Designing an antibody Fv against a glutaredoxin domain-containing protein

The target is a glutaredoxin domain-containing protein from Flavobacteriaceae, possibly a single domain of the full protein.

Target sequence: MIRHLTLILITLLSLTAFGQNEHKHVKLQEEIKGKRYELFIENTDSISYDIFLKVDTNDFRRSSERPILQTIKGNSRVRVLTMVKLNGKPGKYTHILVVNEVSYALEIDKDFEIIDFKLDKELHNKTVTLYTKNNCTICPDAKHILTKNKISYTEYNLDQDTTNYSRIITEFKAIKPKSEFNHIPILKIENQLYNNIKSLEDFIQALREGFN

Starting Fv: VH: DVQLQESGPSLVKPSQTLSLTCSVTGDSITSDDWSWIRKFPGNRLEYMGYVDDDGDTYYNPSLKSRISITRDTSKNQYYLDLNSVTTEDTATYYCANYELEYWGQGTLVTVSA VL: DIVLTQSPATLSVTPGNSVSLSCRASQSVLEMLHWYQQKSHESPRLLIKFAEQLDSGIPSRFSGSGSGTDFTLSINSVETEDFGMYFCQQEDSLPFTFGGGTKLEIK

Predicted starting complex, target first:
């Protein structure tokens, strides 16, 4: 039910927005320089957060009334809006700030660590191969993580084509000789072979190590 | 209907103070902030600074302490003083509002011995 | 100071053709970028504010796009009255700064 609570929290943004204006680590900050109001989001946590920030006002000249949707990296302070106060106005505005942990594929709860590689397009230059079987309970989620994060990969299902079994045996002989049995899925990134993936957390850790 | 017009000398000698007046009509100068901009030969524009609706100022650091922007609300005018000019200060000088939406017609000031 | 780099420096075009002018900022200016036209012996004229908003009275053949560091002014079907200088200006940080300009001239 934690997965449903996570999805419900996302879909209930408007209902929890007033309670979410205050977050332990992610704060809206204001710097005023004459007529110029600069709004910053500071994230004092080590993990990234996605924000929704809507500012409502009649007192400012600004580019758009649309909400700001942005990922704020850990240990950063980012200017997200500059507004210019209209002369004769008191400079009042209200806001709704909603803060969520960065959501790659959040079917898996608190043991799941968010991989922060979606901002580095150079990481997608690596060759990724995934060996799967039909009775692999974590394989659907592993593939979802790859697809959601736009990581191109080749899947070889060991139950669908016997040549895939010969292929993986060849890989083990080249990279990790004498491996008799491996957990499924088996992940290959470039010339590194990850064959001890027992959980989705292990899979995420293997991605981190392979994309370093 | 806001209109701005620069006035002042067209020739200034090196080491003197360049002084310009911007006359504002169609609105009170206390209802906006007011800027000075200059355009050098070769089409380079430089923002010089502003005076705000409370009479406080901002100056471009590139002009250091040579610049002064003041105003006279009773005349609905604001002023530029640029001290210790050199030939490098030869430019067309514009007054404008803060948003740089309303501009004066510009006045060419030549700094020459 | 934020440096705005405009390209090309000069653009020669036959009336009726469409053009795009580029402005690149040395750091993000969000959407706080404006476009001006200046014809010979005239003051600058505001065309586009906040990257994409047409100022009042500006013909719809002008349009702007971009955010952050890369901005474009487009003129659909250039008319003879459009020739002159074009400047971008950032309002994100003081001092405000201008690009070096693009001269649009008749081919």
């Amino acid at each position: 039910m934690i997965r449903h609570l996570t999805l419900i929290l996302i879909t209930l943004l408007s209902l929890t927005a007033f309670g979410q204006n205050e977050h332990k680590h992610v704060k809206l900050q204001e710097e005023i320089k004459g007529k110029r109001y600069e709004l910053f989001i500071e994230n004092t946590d080590s993990i990234s957060y996605d924000i929704f920030l809507k500012v409502d006002t009649n007192d400012f000249r600004r580019s758009s009334e649309r909400p700001i949707l942005q990922t704020i990296k850990g240990n950063s302070r980012v200017r997200v809006l500059t507004m210019v106060k209209l002369n004769g106005k008191p400079g009042k505005y209200t806001h709704i700030l909603v803060v969520n942990e960065v959501s790659y594929a959040l079917e898996i709860d608190k043991d799941f660590e968010i991989i922060d590689f979606k901002l580095d397009k150079e990481l997608h230059n690596k060759t990724v191969t995934l060996y799967t079987k039909n009775n692999c309970t974590i394989c659907p989620d592993a593939k979802h993580i790859l697809t959601k994060n736009k990581i191109s990969y080749t899947e070889y299902n060991l139950d669908q084509d016997t040549t895939n079994y010969s292929r993986i045996i060849t890989e083990f002989k080249a990279i990790k000789p004498k491996s008799e049995f491996n957990h499924i899925p088996i992940l290959k990134i470039e010339n590194q072979l990850y064959n001890n993936i027992k959980s989705l957390e292990d899979f995420i850790q293997a991605l981190r190590e392979g994309f370093n | 209907d806001v209109q701005l017009q620069e006035s002042g000398p067209s020739l200034v000698k090196p080491s003197q103070t360049l002084s310009l007046t911007c006359s504002v009509t169609g609105d009170s100068i206390t209802s906006d902030d007011w800027s000075w901009i200059r355009k050098f030969p070769g089409n380079r524009l430089e923002y010089m600074g502003y005076v705000d609706d409370d009479g406080d100022t901002y100056y471009n650091p590139s002009l250091k302490s040579r610049i002064s922007i003041t105003r006279d609300t009773s005349k609905n005018q604001y002023y530029l003083d640029l001290n210790s000019v050199t030939t490098e200060d030869t430019a067309t000088y514009y007054c404008a509002n803060y948003e740089l939406e309303y501009w004066g017609q510009g006045t060419l000031v030549t700094v020459s011995a | 100071d934020i440096v705005l780099t405009q390209s090309p420096a000069t653009l020669s075009v036959t009336p009726g053709n469409s053009v795009s002018l580029s402005c690149r900022a040395s750091q993000s200016v969000l959407e706080m970028l404006h476009w001006y036209q200046q014809k010979s012996h005239e003051s600058p004229r505001l065309l586009i504010k906040f990257a994409e908003q047409l100022d009042s009275g500006i013909p719809s053949r002008f349009s702007g796009s971009g955010s952050g560091t890369d901005f474009t002014l487009s003129i659909n079907s250039v008319e003879t009255e459009d020739f002159g200088m074009y400047f971008c200006q950032q309002e994100d940080s003081l001092p405000f700064t201008f690009g070096g300009g693009t001269k649009l001239e008749i081919k």

The site spans strand residues Ile32, Lys33, Arg36, Arg61, Arg62, Arg79, Thr82, Val84 and Lys85, and loop residues Gly34, Lys35, Ser63 and Asn87. The binder's heavy and light chains are marked H: and L:, while target residues have no prefix. Numbering runs sequentially along each chain, not by an antibody scheme.

All structures and binding effects here come from computed models of the complex, not from measurement. Each mutant is made from, and compared with, the running best, initially the starting Fv.

1. Would you expect L:S28N with L:F50W to destabilise the complex? Yes, it is likely destabilised. In CDR-L1, L:Ser28 only grazes Arg79, whereas L:Asn28 makes a backbone hydrogen bond to it. In CDR-L2, tryptophan lies against Arg61, Arg62 and Ser63 just as phenylalanine does, so the larger ring finds no new partner. These contacts do not explain the decline, and the pair is dropped.

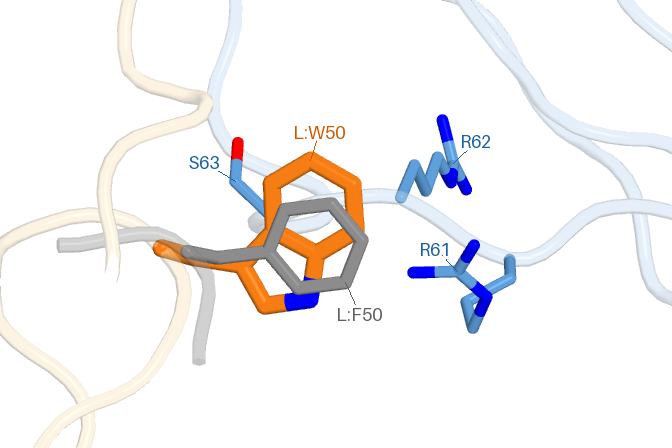
L:F50W beside Arg61, Arg62 and Ser63, with the old side chain gray, the new one orange and target residues blue. Only one of the repeated predictions is pictured each time, with dashes for its possible hydrogen bonds; a bond that most other predictions lack is treated as absent in the text.

2. Assuming the L:D92E mutant were built, would it beat the running best at binding the target? Most likely, yes. L:Asp92 in CDR-L3 already has a salt bridge with Arg79 and a backbone hydrogen bond to Arg36. Glutamate keeps both, rests against Arg79, and adds a backbone hydrogen bond to that residue and a hydrogen bond to Thr82. The charge is unchanged, so the extra methylene probably supplies useful reach. This mutant becomes the running best.

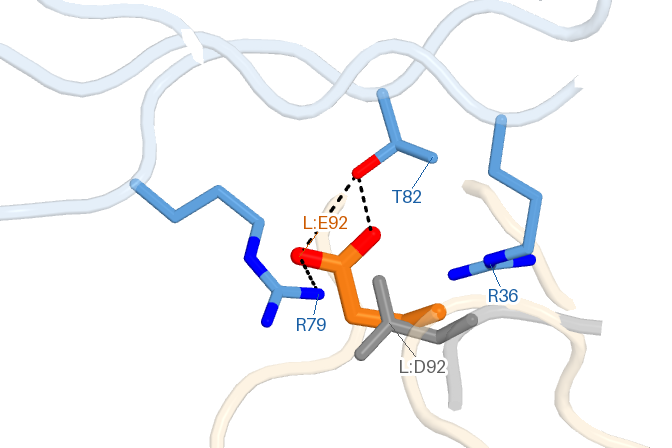
L:D92E with Arg36, Arg79 and Thr82.

3. Does L:L30N cost us anything in binding? Yes, predicted binding falls. L:Leu30 in CDR-L1 sits against Val80 and Leu81. Asparagine makes only glancing contact with them and Arg79, and the binder shifts position. A polar amide seems a poor substitute for a hydrophobic side chain on this patch, and leucine stays.

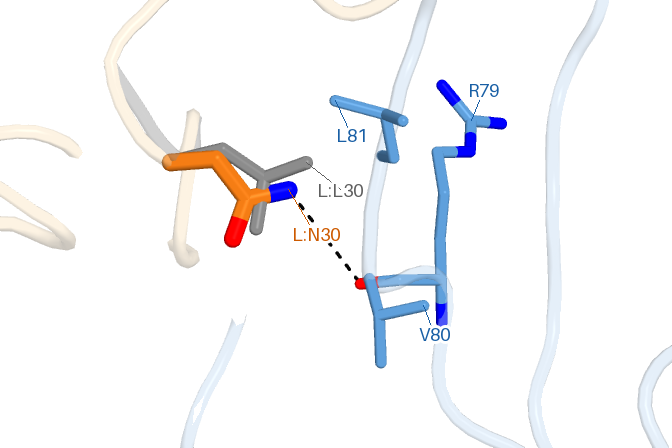
L:L30N near Arg79, Val80 and Leu81, with the old binder overlaid on the new pose.

4. Indicate whether H:D32K with L:F50G raises, lowers or preserves binding. It lowers it in the model. Glycine gives up the ring's contacts with Arg61, Arg62 and Ser63, and L:Gln53 loses its hydrogen bond to the Ser63 backbone. In CDR-H1, H:Asp32 only brushes Lys35 and Asn87, and lysine brushes Asn87 alone. New CDR-L1 contacts with Ser63 and Arg66 evidently do not compensate. Either the missing side chain or the added positive charge at a basic site could be responsible, and neither is kept.

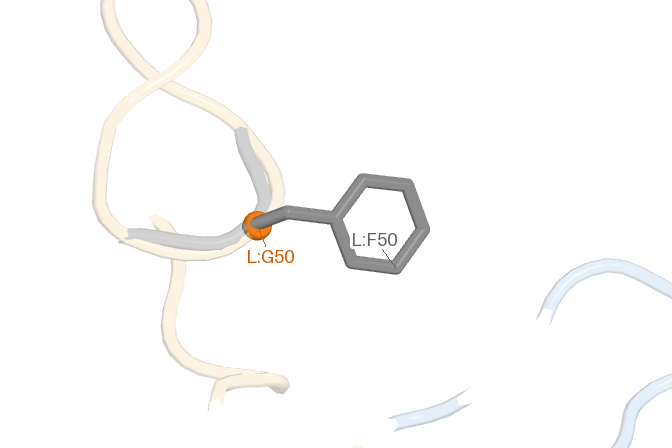
L:F50G, with the old binder overlaid on the new pose and no target residue near enough to draw.

5. Is this binder improved by L:E52P with L:L94F? It appears so, by prediction. Yet CDR-L2 loses the salt bridge from L:Glu52 to Arg66, CDR-L3 loses the contact of L:Leu94 with Arg36, and neither replacement touches the target consistently. The heavy chain trades contacts: H:Asp53 pairs with Lys35, H:Asp33 hydrogen-bonds to Asn87 and H:Tyr58 meets Gly34, while a hydrogen bond from H:Ser31 and some packing on Lys35 disappear. The benefit may be indirect and cannot be assigned to either mutation. Both are carried forward.

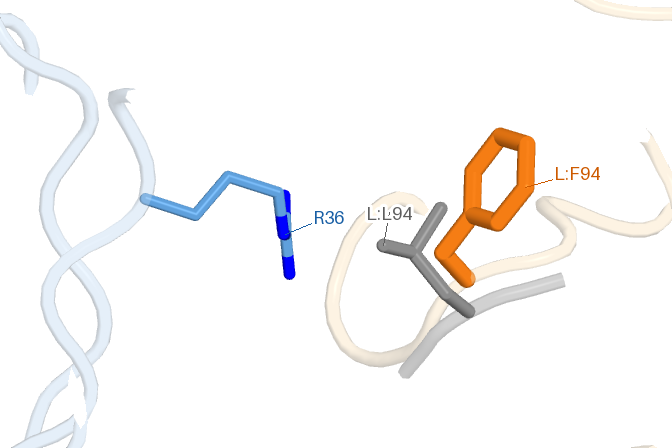
L:L94F beside Arg36.

6. Would you expect L:M32E with L:H34W to destabilise the complex? Yes, it is likely destabilised severely. In the running best, L:Met32 of CDR-L1 leans on Thr82 and nearby L:His34 just reaches Arg61. The mutant yields no reliable binding arrangement, so its contacts cannot be read. Burying a carboxylate or crowding in an indole might disrupt the fit, but the two cannot be separated. The pair is discarded.

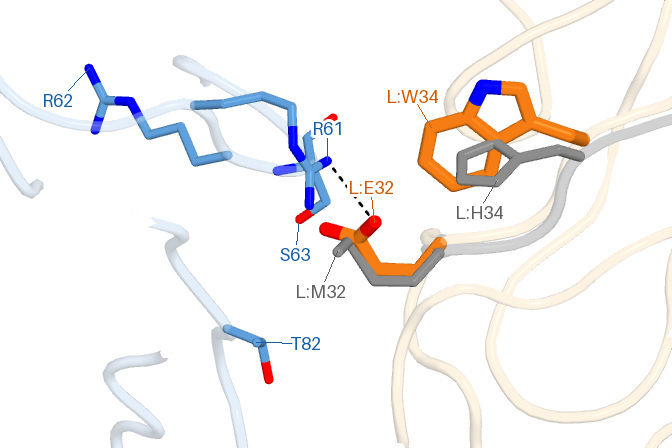
L:M32E and L:H34W with Arg61, Arg62, Ser63 and Thr82.

7. Assuming the mutant with L:F50N and L:S93N were built, would it beat the running best at binding? Most likely, yes. L:Asn50 replaces the ring's packing with hydrogen bonds to Arg61 and the Arg62 backbone. In CDR-L3, L:Ser93 scarcely meets Arg36, whereas L:Asn93 hydrogen-bonds to Arg79. The binder repositions, and H:Asp32 takes over the bonds to Lys35 and Asn87 from H:Asp53 and H:Asp33. Amide oxygens accept hydrogen bonds from arginine, which plausibly helps, although the credit belongs to the pair. This is the new running best.

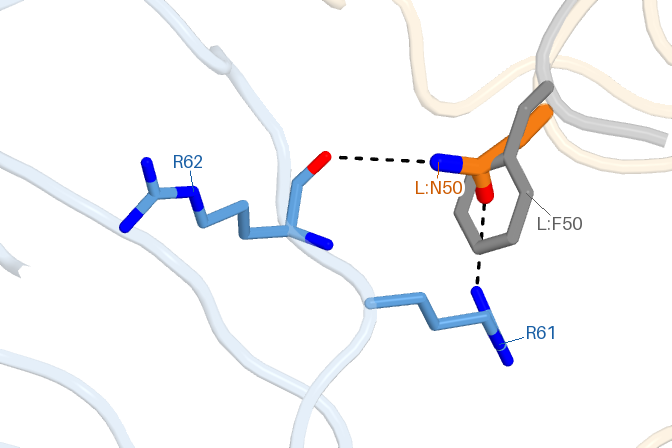
L:F50N with Arg61 and Arg62, the old binder overlaid on the new pose.

8. Does H:E99L with L:E92D cost us anything in binding? Yes, the predicted loss is large, and no dependable model of the complex emerges. H:Glu99 in CDR-H3 forms salt bridges with Lys35 and Arg61, which leucine cannot make. Shortening L:Glu92 reverses the gain of mutant 2 and puts its bonds to Arg79 and Thr82 at risk. Disturbing two anchors together is probably too much, and both glutamates stay.

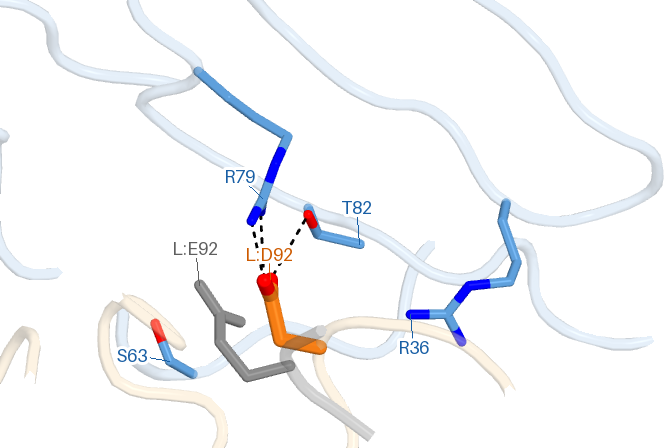
L:E92D with Arg36, Ser63, Arg79 and Thr82.

9. Indicate whether L:M32S raises, lowers or preserves binding. It is predicted to lower it. L:Met32 now rests on Ser63, as does the serine that replaces it. L:Glu92 gains a hydrogen bond to Ser63, but L:Asn50 loses its bond to Arg61. Methionine may fill space that helps hold its neighbours in place, and it is retained.

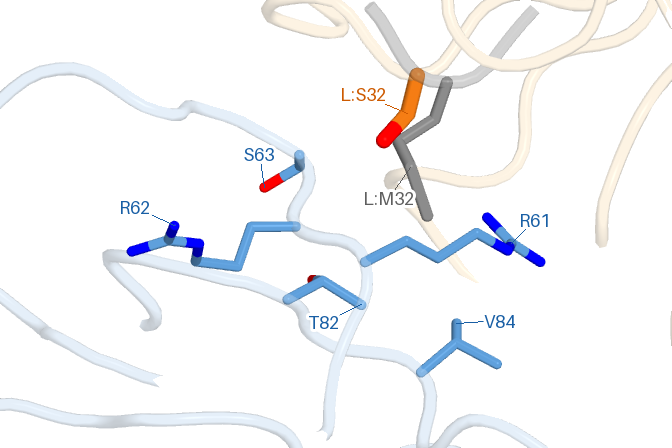
L:M32S among Arg61, Arg62, Ser63, Thr82 and Val84.

10. Is this binder improved by H:D32E with L:F94K? It appears not; modelled binding worsens. H:Glu32 keeps the aspartate's salt bridge with Lys35 and hydrogen bond to Asn87. L:Phe94 hardly touches Arg36, but lysine brings a positive charge close to it. The light chain adds some packing on Arg61 and Arg62, while H:Tyr50, H:Tyr58 and H:Tyr98 lose contacts with Lys33 or Lys35. Repulsion is a plausible cause, though it is not isolated. Neither mutation is kept.

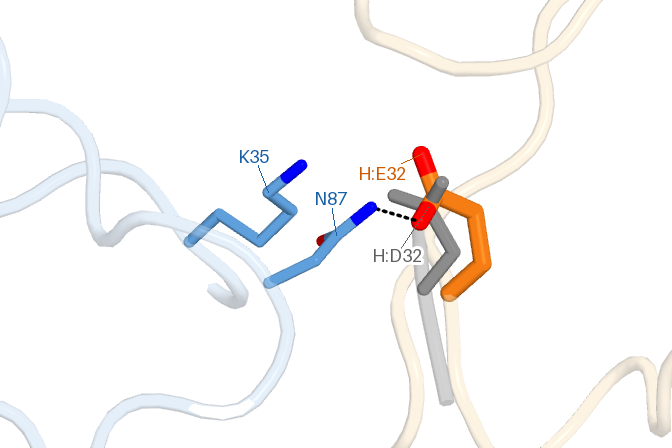
H:D32E with Lys35 and Asn87.

11. Would you expect H:E99L alone to destabilise the complex? Yes, it is likely destabilised. Leucine lies against Arg61 but forfeits the salt bridges to it and Lys35. The hydrogen bonds from H:Asp32 to Asn87 and L:Asn50 to Arg61 also go, although H:Glu101 and L:His34 form new ones to those residues. A negative charge seems to matter here, so glutamate stays. The decline is milder than in mutant 8, suggesting that L:E92D added to that loss.

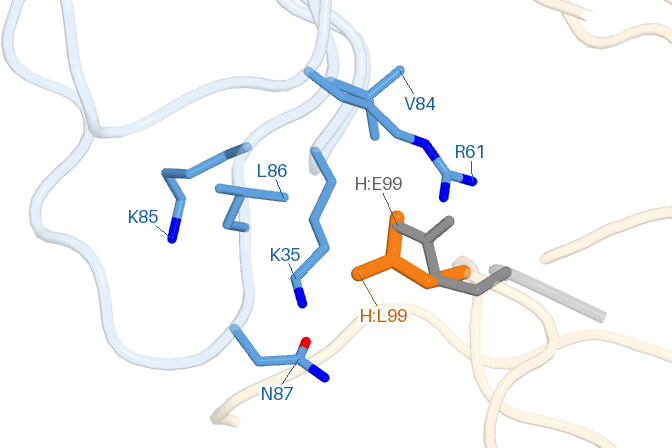
H:E99L with Lys35, Arg61, Val84, Lys85, Leu86 and Asn87.

12. Assuming the L:L30F mutant were built, would it beat the running best at binding? Probably not; they would be about even. In the current arrangement L:Leu30 contacts Ser63, and phenylalanine does the same. The position seems to tolerate a larger hydrophobic group without profiting from it. The running best is unchanged.

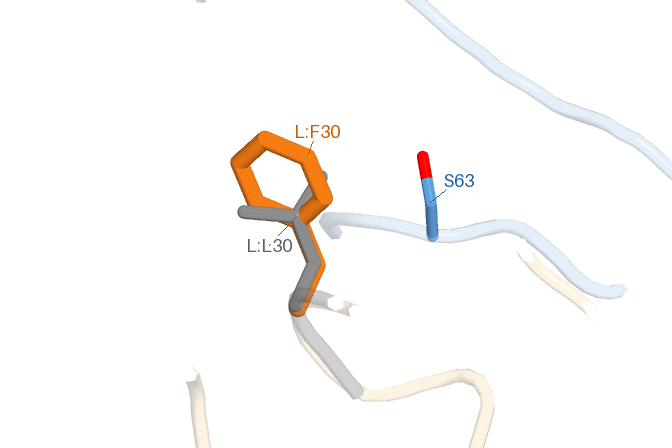
L:L30F beside Ser63.

13. Does H:D33Q with L:E31K cost us anything in binding? Yes, computed binding drops. In CDR-H1, glutamine retains the aspartate's packing on Gly34 and Lys35 and its hydrogen bond to the Lys35 backbone. In CDR-L1, lysine retains the glutamate's main-chain hydrogen bond with Ser63. L:Met32 gains contact with Arg62, while H:Asp52 loses its bond to the Gly34 backbone. With the mutated positions' contacts intact, the cause may be electrostatic: two acids vanish and a base appears opposite a positive surface. The pair is dropped.

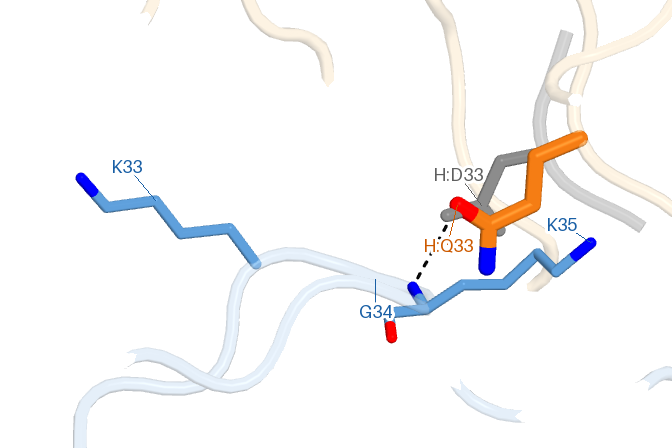
H:D33Q with Lys33, Gly34 and Lys35.

14. Indicate whether L:N93D raises, lowers or preserves binding. It roughly preserves it in the model. The hydrogen bond to Arg79 becomes a salt bridge, and L:Met32 picks up contact with Arg62. L:Glu92 already pairs with Arg79, so a second acid may add little. Asparagine stays.

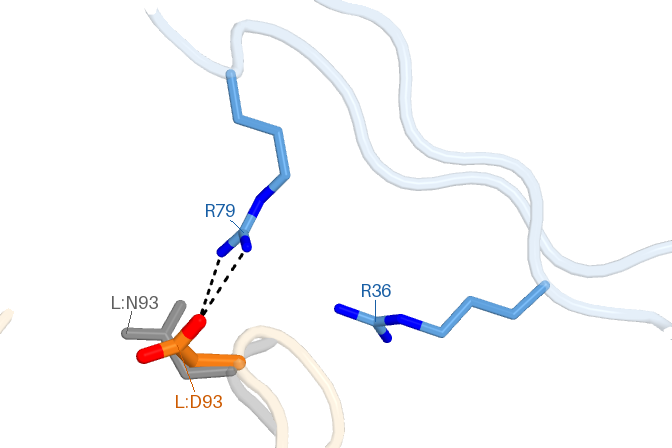
L:N93D with Arg36 and Arg79.

The overall best is mutant 7, which carries L:F50N, L:E52P, L:D92E, L:S93N and L:L94F. It is predicted to bind far better than the starting Fv, with a confidently modelled interface.

Final Fv: VH: DVQLQESGPSLVKPSQTLSLTCSVTGDSITSDDWSWIRKFPGNRLEYMGYVDDDGDTYYNPSLKSRISITRDTSKNQYYLDLNSVTTEDTATYYCANYELEYWGQGTLVTVSA VL: DIVLTQSPATLSVTPGNSVSLSCRASQSVLEMLHWYQQKSHESPRLLIKNAPQLDSGIPSRFSGSGSGTDFTLSINSVETEDFGMYFCQQEENFPFTFGGGTKLEIK

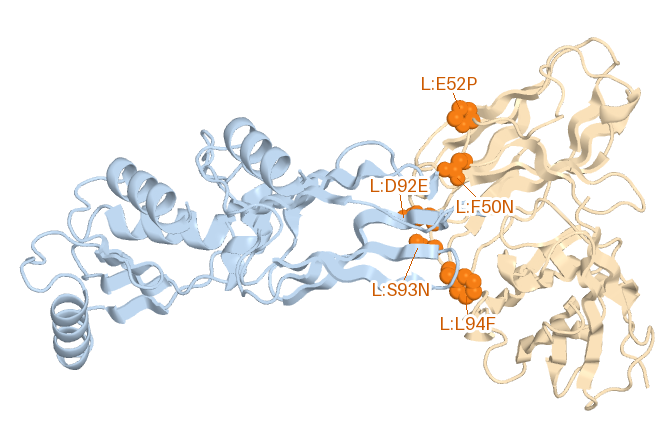
The final complex, with the target pale blue, the binder pale orange and side chains that differ from the start as orange spheres.

The predictions favor acidic and amide side chains placed against this target's lysines and arginines. The best-supported anchors are L:Glu92, long enough to engage both Arg79 and Thr82, and H:Glu99, which bridges Lys35 and Arg61. H:Asp32 and L:Glu91 add salt bridges to Lys35 and Arg61 respectively. L:Asn50 offers hydrogen bonds to Arg61 and Arg62, and either asparagine or aspartate at L:93 serves Arg79.

Packing completes the interface. The models favor methionine over serine at L:32 and accept leucine or phenylalanine at L:30. H:Tyr58 rests on Lys33, H:Tyr98 on Lys35 and Val84, and L:Phe96 on Arg36, though none of these three is varied.

The predictions argue against shortening L:Glu92, removing the charge at H:99, or placing small polar residues at L:30 or L:32. Every mutant that adds a lysine also fares worse, always alongside a second mutation. Extra acid is no guarantee, however: L:N93D brings no predicted gain, and L:M32E with L:H34W brings a large predicted loss.